# Mutating a minibinder against CobQ

The binder covers a surface made mostly of loops and strands, bordered by helices, on cobalamin biosynthesis protein CobQ from Thermotogota. Nonpolar side chains and exposed backbone lie there among lysines and acidic residues. The 90-residue minibinder meets this surface chiefly with its fourth helix, helped by its second helix and the preceding loop.

Target sequence, possibly one domain of the protein: MKKNHAFIGPFGSGKTEIALNFAIKEVKKGKKVALADLDFVSPYFRSRDEEELLNEYGIVPVFPRSNLKYADTPIVLPAVFGYLQNPEYTTVLDIGGEEDGVAVVGYMKDHVMNTYFYFVVNTRRPFTQTPEEIVDYVARLSKRGRIKVDFLVNNTNLQEETTPEIIEEGEKILEKVSEILKIPVAFTAVPEFLGEFEGKFPVFILKRYLKIAFW

Starting binder: MKISKEVVEKIEEAARNVDFIWPDDAADLYEEIVEDLGLSPKEALLGFKTARERVEKKEKRSKSDRRVIQILMFLVKEAEWAVELERRRQ

This is the structural model for those sequences.
């Protein structure tokens, strides 16, 4: 089994909240967890609030400094490489910036061999509303990052307006994508306020830890 | 390479006895199946792919069939990694 988990996806897919929830669940399984935020666009916004939350759960925060932004020199913190290769840690990567973010992953290909890649989808967001659009998006990110997507994640929602029917429609779309790409759906994220949900895929109860617009 | 129809059917049955697995728990299921059936990593990879393809080709797929396909895709991922680890040791 691969030890590390990387979350990619379109802007607004909710991958940051998914990655945080995933890291917390890994800690609850008794694992030592590091969370690396590779969003080179807005690293400061999350580092302060996330650091306090992560310390509460004993998660090691690994965040790039703002002055090391993506420019023409895609520098990843040496600590990220250390955690990716440390057998004592499970490292969770939140990869922002869409194609530009996954291009950074391509630069660090040798360090992510022991990593599962999760493509997070909200089918109510632009550019991921049909099986064909999602297949095309996966192909573009895979080519740009020179990576293979291992799992799909159904994060279809309308935030507080989410209903079971909305989530179920997302599951139908992702089931088709899964059949086309031969990539399994790892889980369906279900907002905590909906309570019980029974669907086509494993249920991942999503708690909203972050004050962000899209989850 | 060859994998018997009996082994493929046993693989499908083993996958059908599981409701859902988390991706990071797939290794335990993988180990259980390969120990029970005496499979090498390469035999497991072929067997899981063959079982998945048989279920995928059914004209009418039940809820159980759709779940089995997902579980077999997880097992393929574990077998691929096991093959890669075996290659690195050589």
């Amino acid at each position: 089994m691969k030890k590390n988990h990387a979350f990619i996806g379109p802007f607004g897919s909710g991958k940051t909240e998914i990655a945080l929830n995933f890291a917390i669940k890994e800690v609850k399984k008794g694992k030592k967890v590091a969370l690396a935020d590779l969003d080179f666009v807005s690293p400061y916004f999350r580092s302060r609030d996330e650091e306090e939350l992560l310390n509460e759960y004993g998660i090691v925060p690994v965040f790039p400094r703002s002055n090391l932004k993506y420019a023409d020199t895609p520098i990843v913190l040496p600590a990220v490489f250390g955690y990716l290769q440390n057998p004592e840690y499970t490292t969770v990567l939140d990869i922002g910036g869409e194609e530009d973010g996954v291009a950074v992953v391509g630069y660090m290909k040798d360090h992510v061999m022991n990593t599962y890649f999760y493509f997070v989808v909200n089918t109510r967001r632009p550019f991921t509303q049909t099986p064909e659009e999602i297949v095309d998006y996966v192909a573009r990110l895979s080519k740009r990052g020179r990576i293979k997507v291992d799992f799909l994640v159904n994060n279809t929602n309308l935030q507080e307006e989410t209903t079971p029917e909305i989530i179920e429609e997302g599951e139908k779309i992702l089931e088709k994508v899964s059949e086309i790409l031969k990539i399994p759906v790892a889980f369906t994220a279900v907002p905590e306020f909906l309570g019980e949900f029974e669907g086509k895929f494993p249920v991942f109860i999503l708690k909203r830890y972050l004050k962000i617009a899209f989850w | 390479m060859k994998i018997s129809k009996e082994v493929v059917e046993k693989i499908e049955e083993a996958a059908r006895n599981v409701d859902f697995i988390w991706p990071d728990d797939a290794a335990d299921l993988y180990e259980e199946i390969v120990e029970d059936l005496g499979l090498s990593p390469k035999e497991a990879l072929l067997g899981f792919k063959t079982a998945r393809e048989r279920v995928e080709k059914k004209e009418k797929r039940s809820k159980s069939d759709r779940r089995v396909i997902q579980i077999l895709m997880f097992l393929v991922k574990e077998a691929e990694w096991a093959v890669e680890l075996e290659r690195r040791r050589q």

Every structure and binding outcome described here is computed rather than measured. Each variant is compared with the reference, the best design so far, which is initially the starting binder.

## 1. Q70Y

The binder is modified by Q70Y, and its predicted affinity falls sharply. In the reference, Q70 on helix 4 hydrogen-bonds to target S178 and the backbone of V185 while resting against P184 and F201. With tyrosine, the binder cannot be placed reliably, perhaps because the bulky ring cannot reproduce the amide's bonds. Q70 stays.

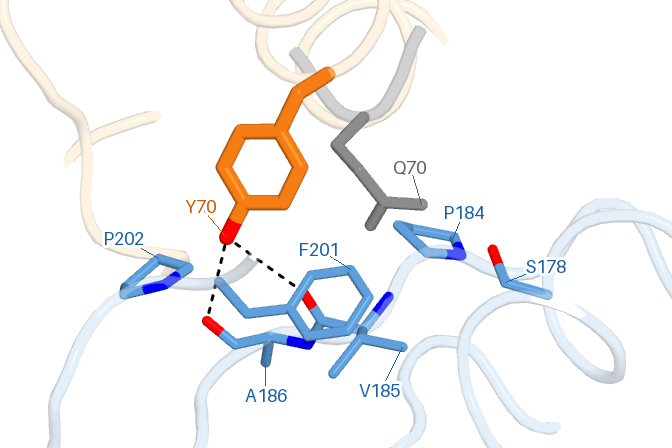
Q70Y is shown near target S178, V185 and F201, with the old side chain gray, the new one orange and target residues blue. Only one of the repeated predictions is pictured each time, with dashes for its possible hydrogen bonds; some don't hold up in repeat predictions, and the text doesn't count them.

## 2. M73L and E80K

Per the model, M73L with E80K probably lowers affinity greatly. Both sit on helix 4, where M73 lies against target K182, I183 and P184, and E80 only grazes target K148. The variant has no dependable binding mode. Disturbed methionine packing is a plausible cause, but a new lysine near K148 could also contribute. Neither mutation is kept.

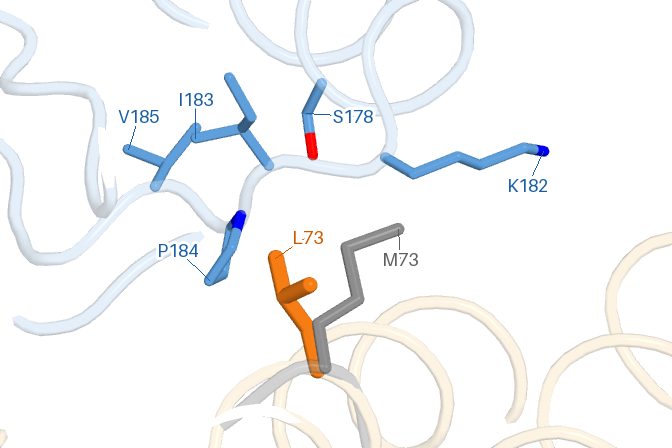
M73L is shown near target K182, I183 and P184, with the variant laid onto the reference pose.

## 3. D24E

After D24E, the predicted affinity is about the same. D24 on helix 2 forms salt bridges with target K29 and K31 but lies near the like-charged E26. Glutamate keeps the K29 bridge, remains near E26, and trades K31 for contact with target M1. These changes seem to balance, and the reference stands.

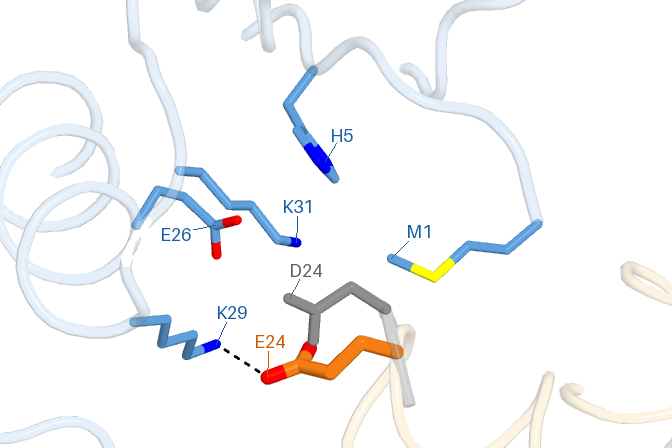
D24E is shown with target M1, E26, K29 and K31.

## 4. M73T

With M73T, the binder's computed affinity drops steeply. Methionine reaches across target K182, I183 and P184, whereas the threonine variant finds no clear placement. A short, branched side chain probably cannot span that stretch, and it also suits a helix less well. M73 stays.

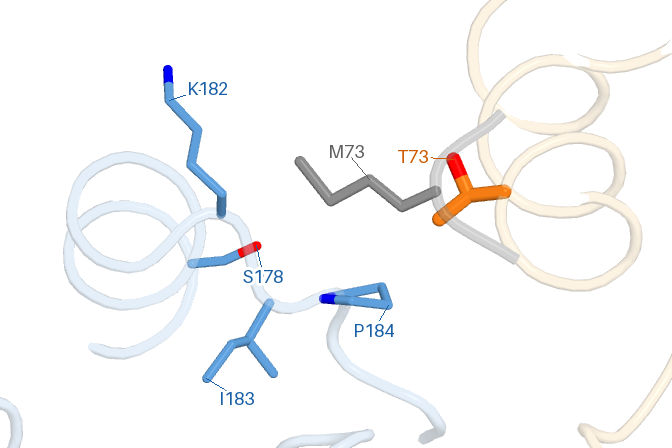
M73T is shown beside target K182, I183 and P184.

## 5. Q70M

The model suggests that Q70M lowers affinity. Methionine is close to glutamine in size but cannot replace its hydrogen bonds to target S178 and V185, and the binder's position becomes uncertain. Together with Q70Y, this suggests that the site needs polar bonding as well as fit. Q70 is retained.

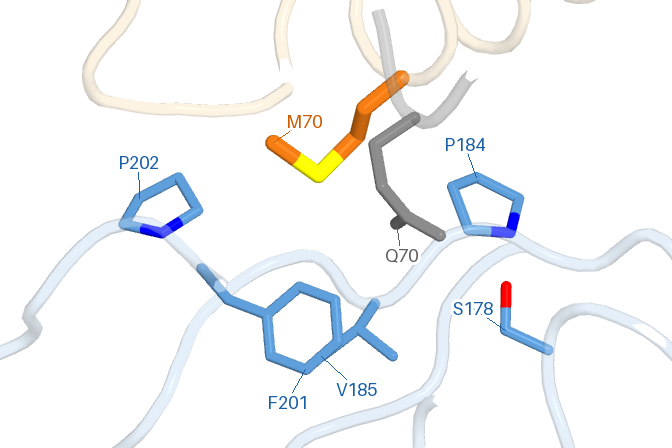
Q70M is shown with target S178, P184, V185 and F201.

## 6. D24L

After D24L, the expected affinity is essentially unchanged. Leucine gives up the salt bridges to target K29 and K31, escapes the repulsion from E26, and settles against target M1, H5 and F22. Nonpolar contact apparently substitutes for charge pairing here without surpassing it. The reference keeps D24.

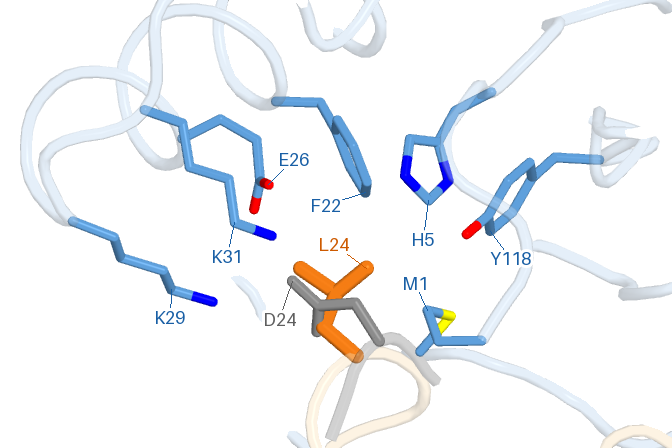
D24L is shown among target M1, H5, F22, K29 and K31.

## 7. F74W

F74W alters the binder, and its predicted affinity holds steady. F74 on helix 4 rests on target F151 and P184, and tryptophan additionally reaches A186. However, binder W22 loses contact with target V203, and binder P23 with F151. The larger ring may gain contact at its neighbors' expense, and it is not adopted.

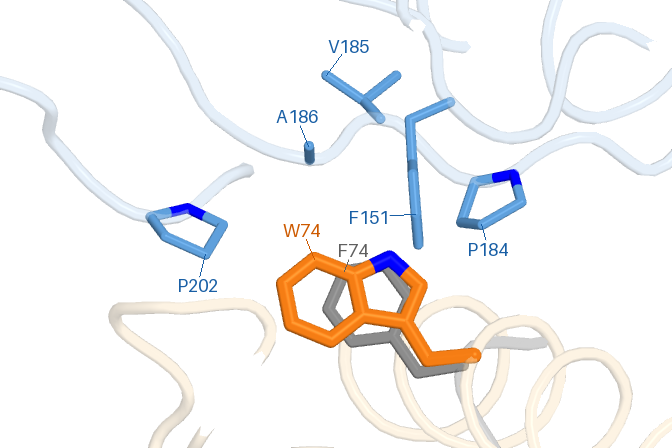
F74W is shown with target F151, P184 and A186.

## 8. Q70Y and E78L

Per the model, Q70Y with E78L probably weakens binding severely. In the reference, E78 on helix 4 hydrogen-bonds to target Y116 and the backbone of M1. The variant removes this polar group along with the Q70 amide, and no trustworthy complex emerges. Because Q70Y alone is already very damaging, the effect of E78L is unclear. Both are discarded.

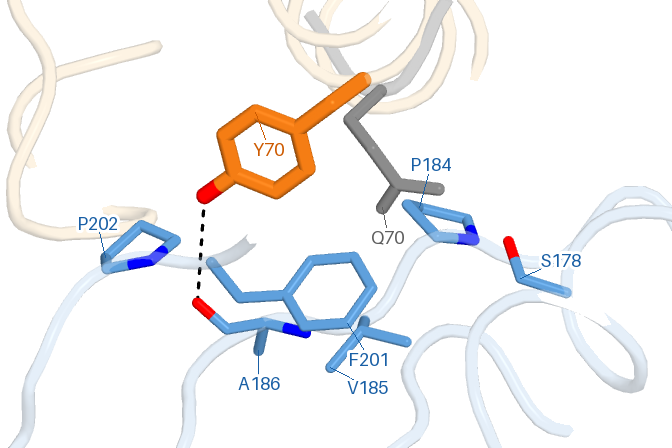
Q70Y is shown with target S178, P184, V185 and F201.

## 9. R61Y

After R61Y, the modelled affinity is much the same. R61, in a binder loop, forms a salt bridge with target E179, while tyrosine makes no consistent target contact. The bridge therefore seems to contribute little, as is common for charge pairs exposed to water. The reference is unchanged.

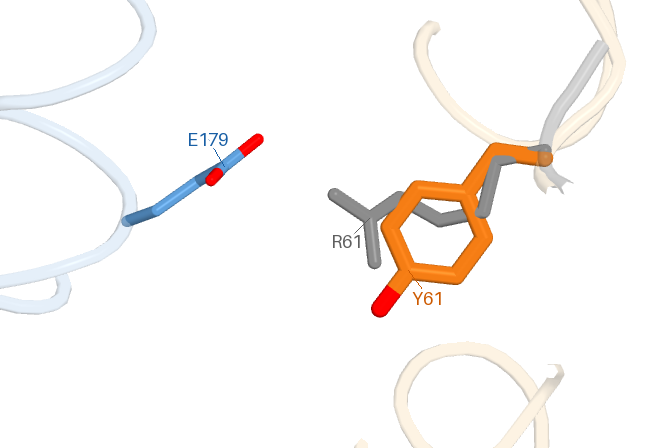
R61Y is shown with target E179.

## 10. F74H

The binder is modified by F74H, and its predicted affinity rises sharply. Histidine touches target F151 and P184 just as phenylalanine does, while binder D24 loses its bridge to target K31. A smaller, more polar ring may fit better here, but the contacts do not explain the gain. This variant becomes the reference.

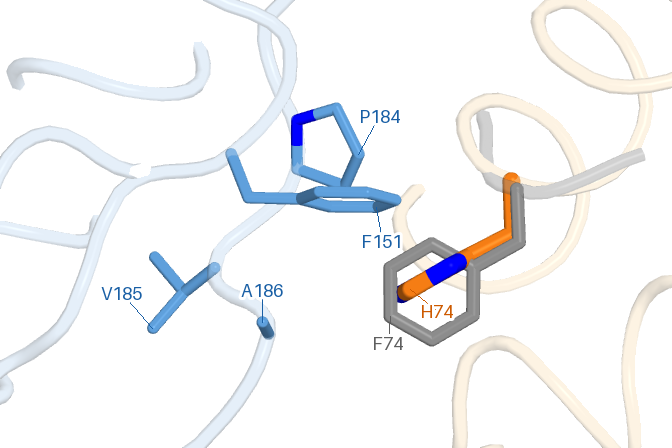
F74H is shown with target F151, P184, V185 and A186.

## 11. F20N

According to the model, F20N probably lowers affinity greatly. F20, in the loop before helix 2, lies along target K200, F201 and P202. Asparagine keeps the P202 contact and hydrogen-bonds to the K200 backbone, while binder R66 loses its salt bridge to target E175. The new bond apparently cannot repay the lost contacts, so F20 stays.

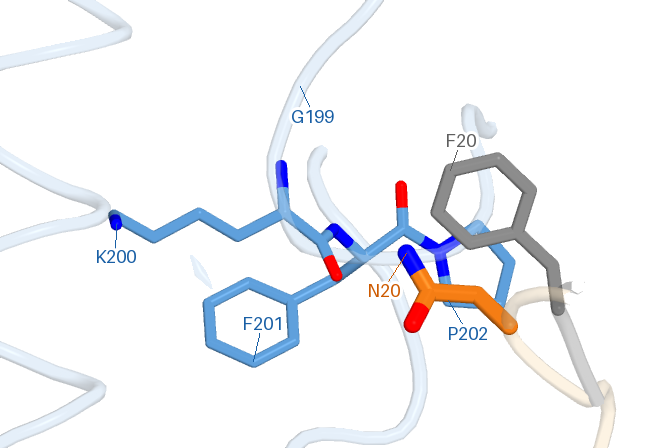
F20N is shown beside target K200, F201 and P202.

## 12. I21K and K77R

After I21K and K77R, the predicted affinity is much higher. Binder loop position 21 only brushes target P202 with either side chain. On helix 4, arginine exchanges lysine's salt bridge with target D150 for hydrogen bonds to the backbones of D150 and K182. It also touches P184, though it remains near the positive K148.

Elsewhere, binder P23 shifts from target F151 to A186 and P202, while binder F20 and W22 lose target F201 and V203, respectively. The backbone bonds offer a plausible explanation, but neither mutation is tested alone. Both enter the reference.

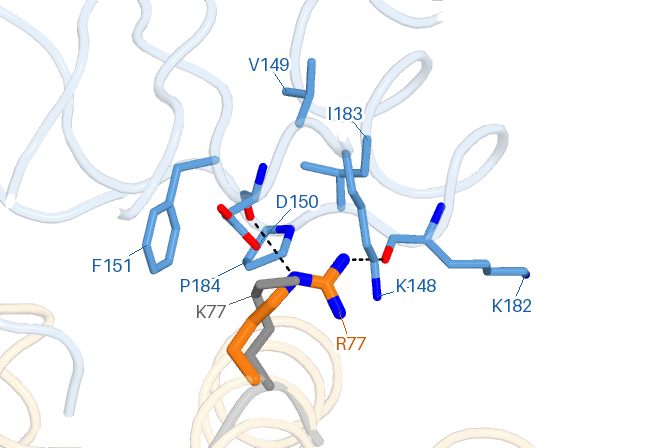
K77R is shown with target K148, D150, K182 and P184.

## 13. M73K

With M73K, the binder's computed affinity falls steeply. The methionine that covers target K182, I183 and P184 is gone, and the docking becomes unreliable. Lysine has similar reach but would bring a positive charge beside K182, so length alone appears insufficient. M73 stays.

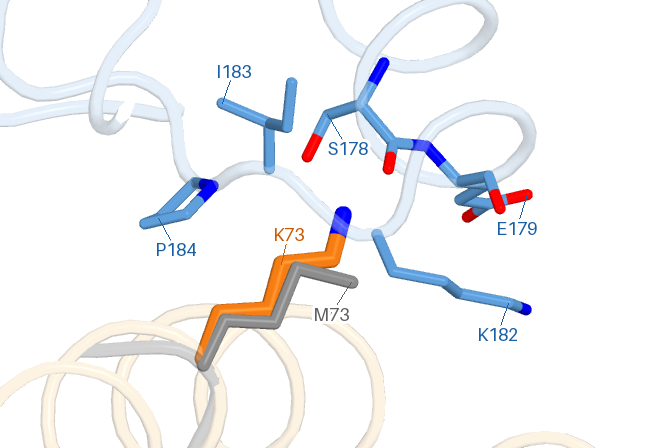
M73K is shown near target K182, I183 and P184, with the variant superimposed on the reference pose.

## 14. R77Y

Per the model, R77Y probably reduces affinity by a wide margin. Arginine bonds to the target backbone at D150 and K182, whereas the tyrosine variant has no well-defined placement. A rigid ring may be unable to direct a hydrogen bond toward that backbone. The mutation is dropped.

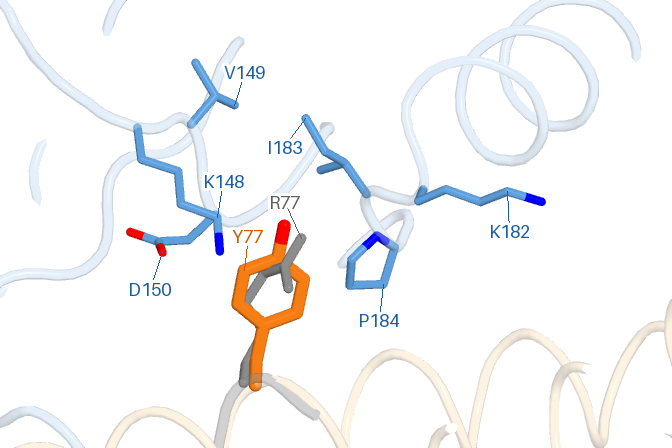
R77Y is shown among target K148, D150, K182 and P184.

## 15. R77N

After R77N, the predicted affinity is higher. Asparagine keeps the hydrogen bond to the target D150 backbone, gives up K182 and P184, and removes the positive charge near K148. Binder P23 regains target F151, and binder R52 now touches K182. Keeping a backbone bond without charge repulsion may explain the improvement, and N77 joins the reference.

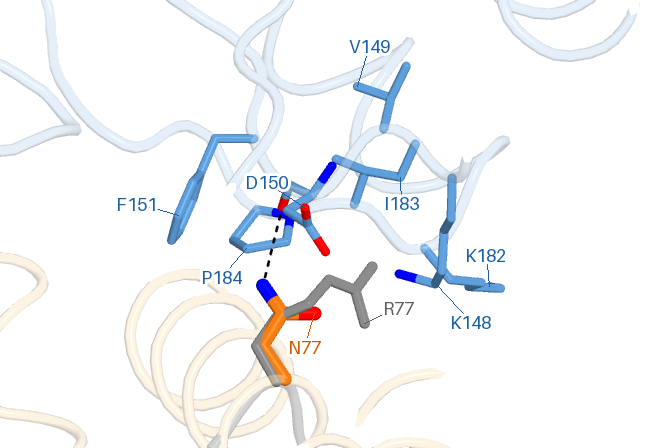
R77N is shown with target K148, D150, F151 and K182.

## 16. P23S

P23S alters the binder, and its expected affinity drops sharply. P23 on helix 2 nestles against target F151, A186 and P202, whereas serine merely skims target M1. Binder R66 regains its bridge to target E175, but this apparently cannot offset losing proline's nonpolar packing and perhaps its rigidity. P23 stays.

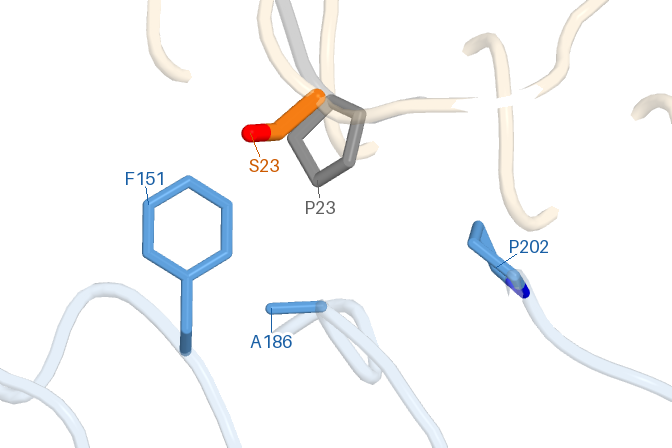
P23S is shown with target F151, A186 and P202.

## 17. M73P

The model indicates that M73P probably lowers affinity greatly. No credible bound arrangement is found. Proline lacks methionine's reach across target K182, I183 and P184, and it probably distorts helix 4 as well. The reference stands.

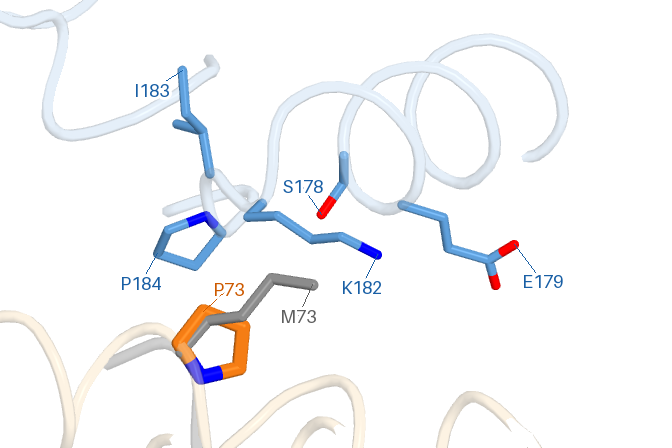
M73P is shown near target K182, I183 and P184, with the variant overlaid on the reference pose.

## What the target wants from a binder

The best design carries I21K, F74H and K77N, and its predicted binding is far stronger than that of the starting binder.

Final binder: MKISKEVVEKIEEAARNVDFKWPDDAADLYEEIVEDLGLSPKEALLGFKTARERVEKKEKRSKSDRRVIQILMHLVNEAEWAVELERRRQ

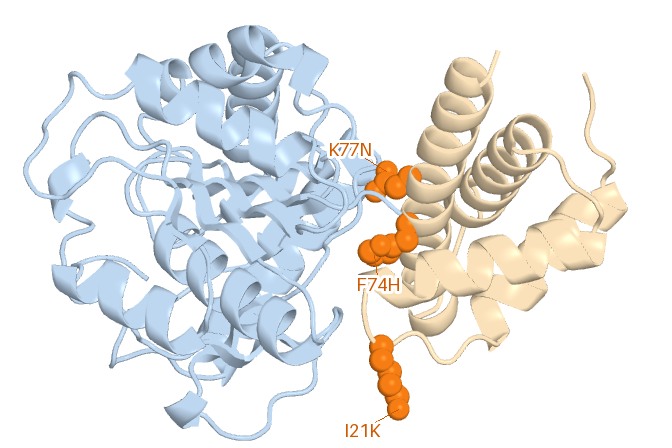
The final complex is shown with the target pale blue, the binder pale orange and the side chains changed by I21K, F74H and K77N as orange spheres.

The predictions favor a fourth helix that combines close packing with hydrogen bonds to the target backbone. Neutral amides suit binder positions 70 and 77: glutamine reaches target S178 and V185, and asparagine reaches D150 without placing a charge near K148. Position 73 favors methionine's long, flexible, nonpolar chain across target K182 to P184. At position 74, histidine is preferred to larger rings against target F151 and P184.

Outside that helix, the predictions favor proline at binder position 23 and phenylalanine over asparagine at 20, although F20 is not among the final design's main contacts. The salt bridges at binder positions 24 and 61 appear replaceable. The changes to avoid are tyrosine at 70 or 77, loss of the amide at 70, short or charged side chains at 73, and small polar replacements at 20 or 23.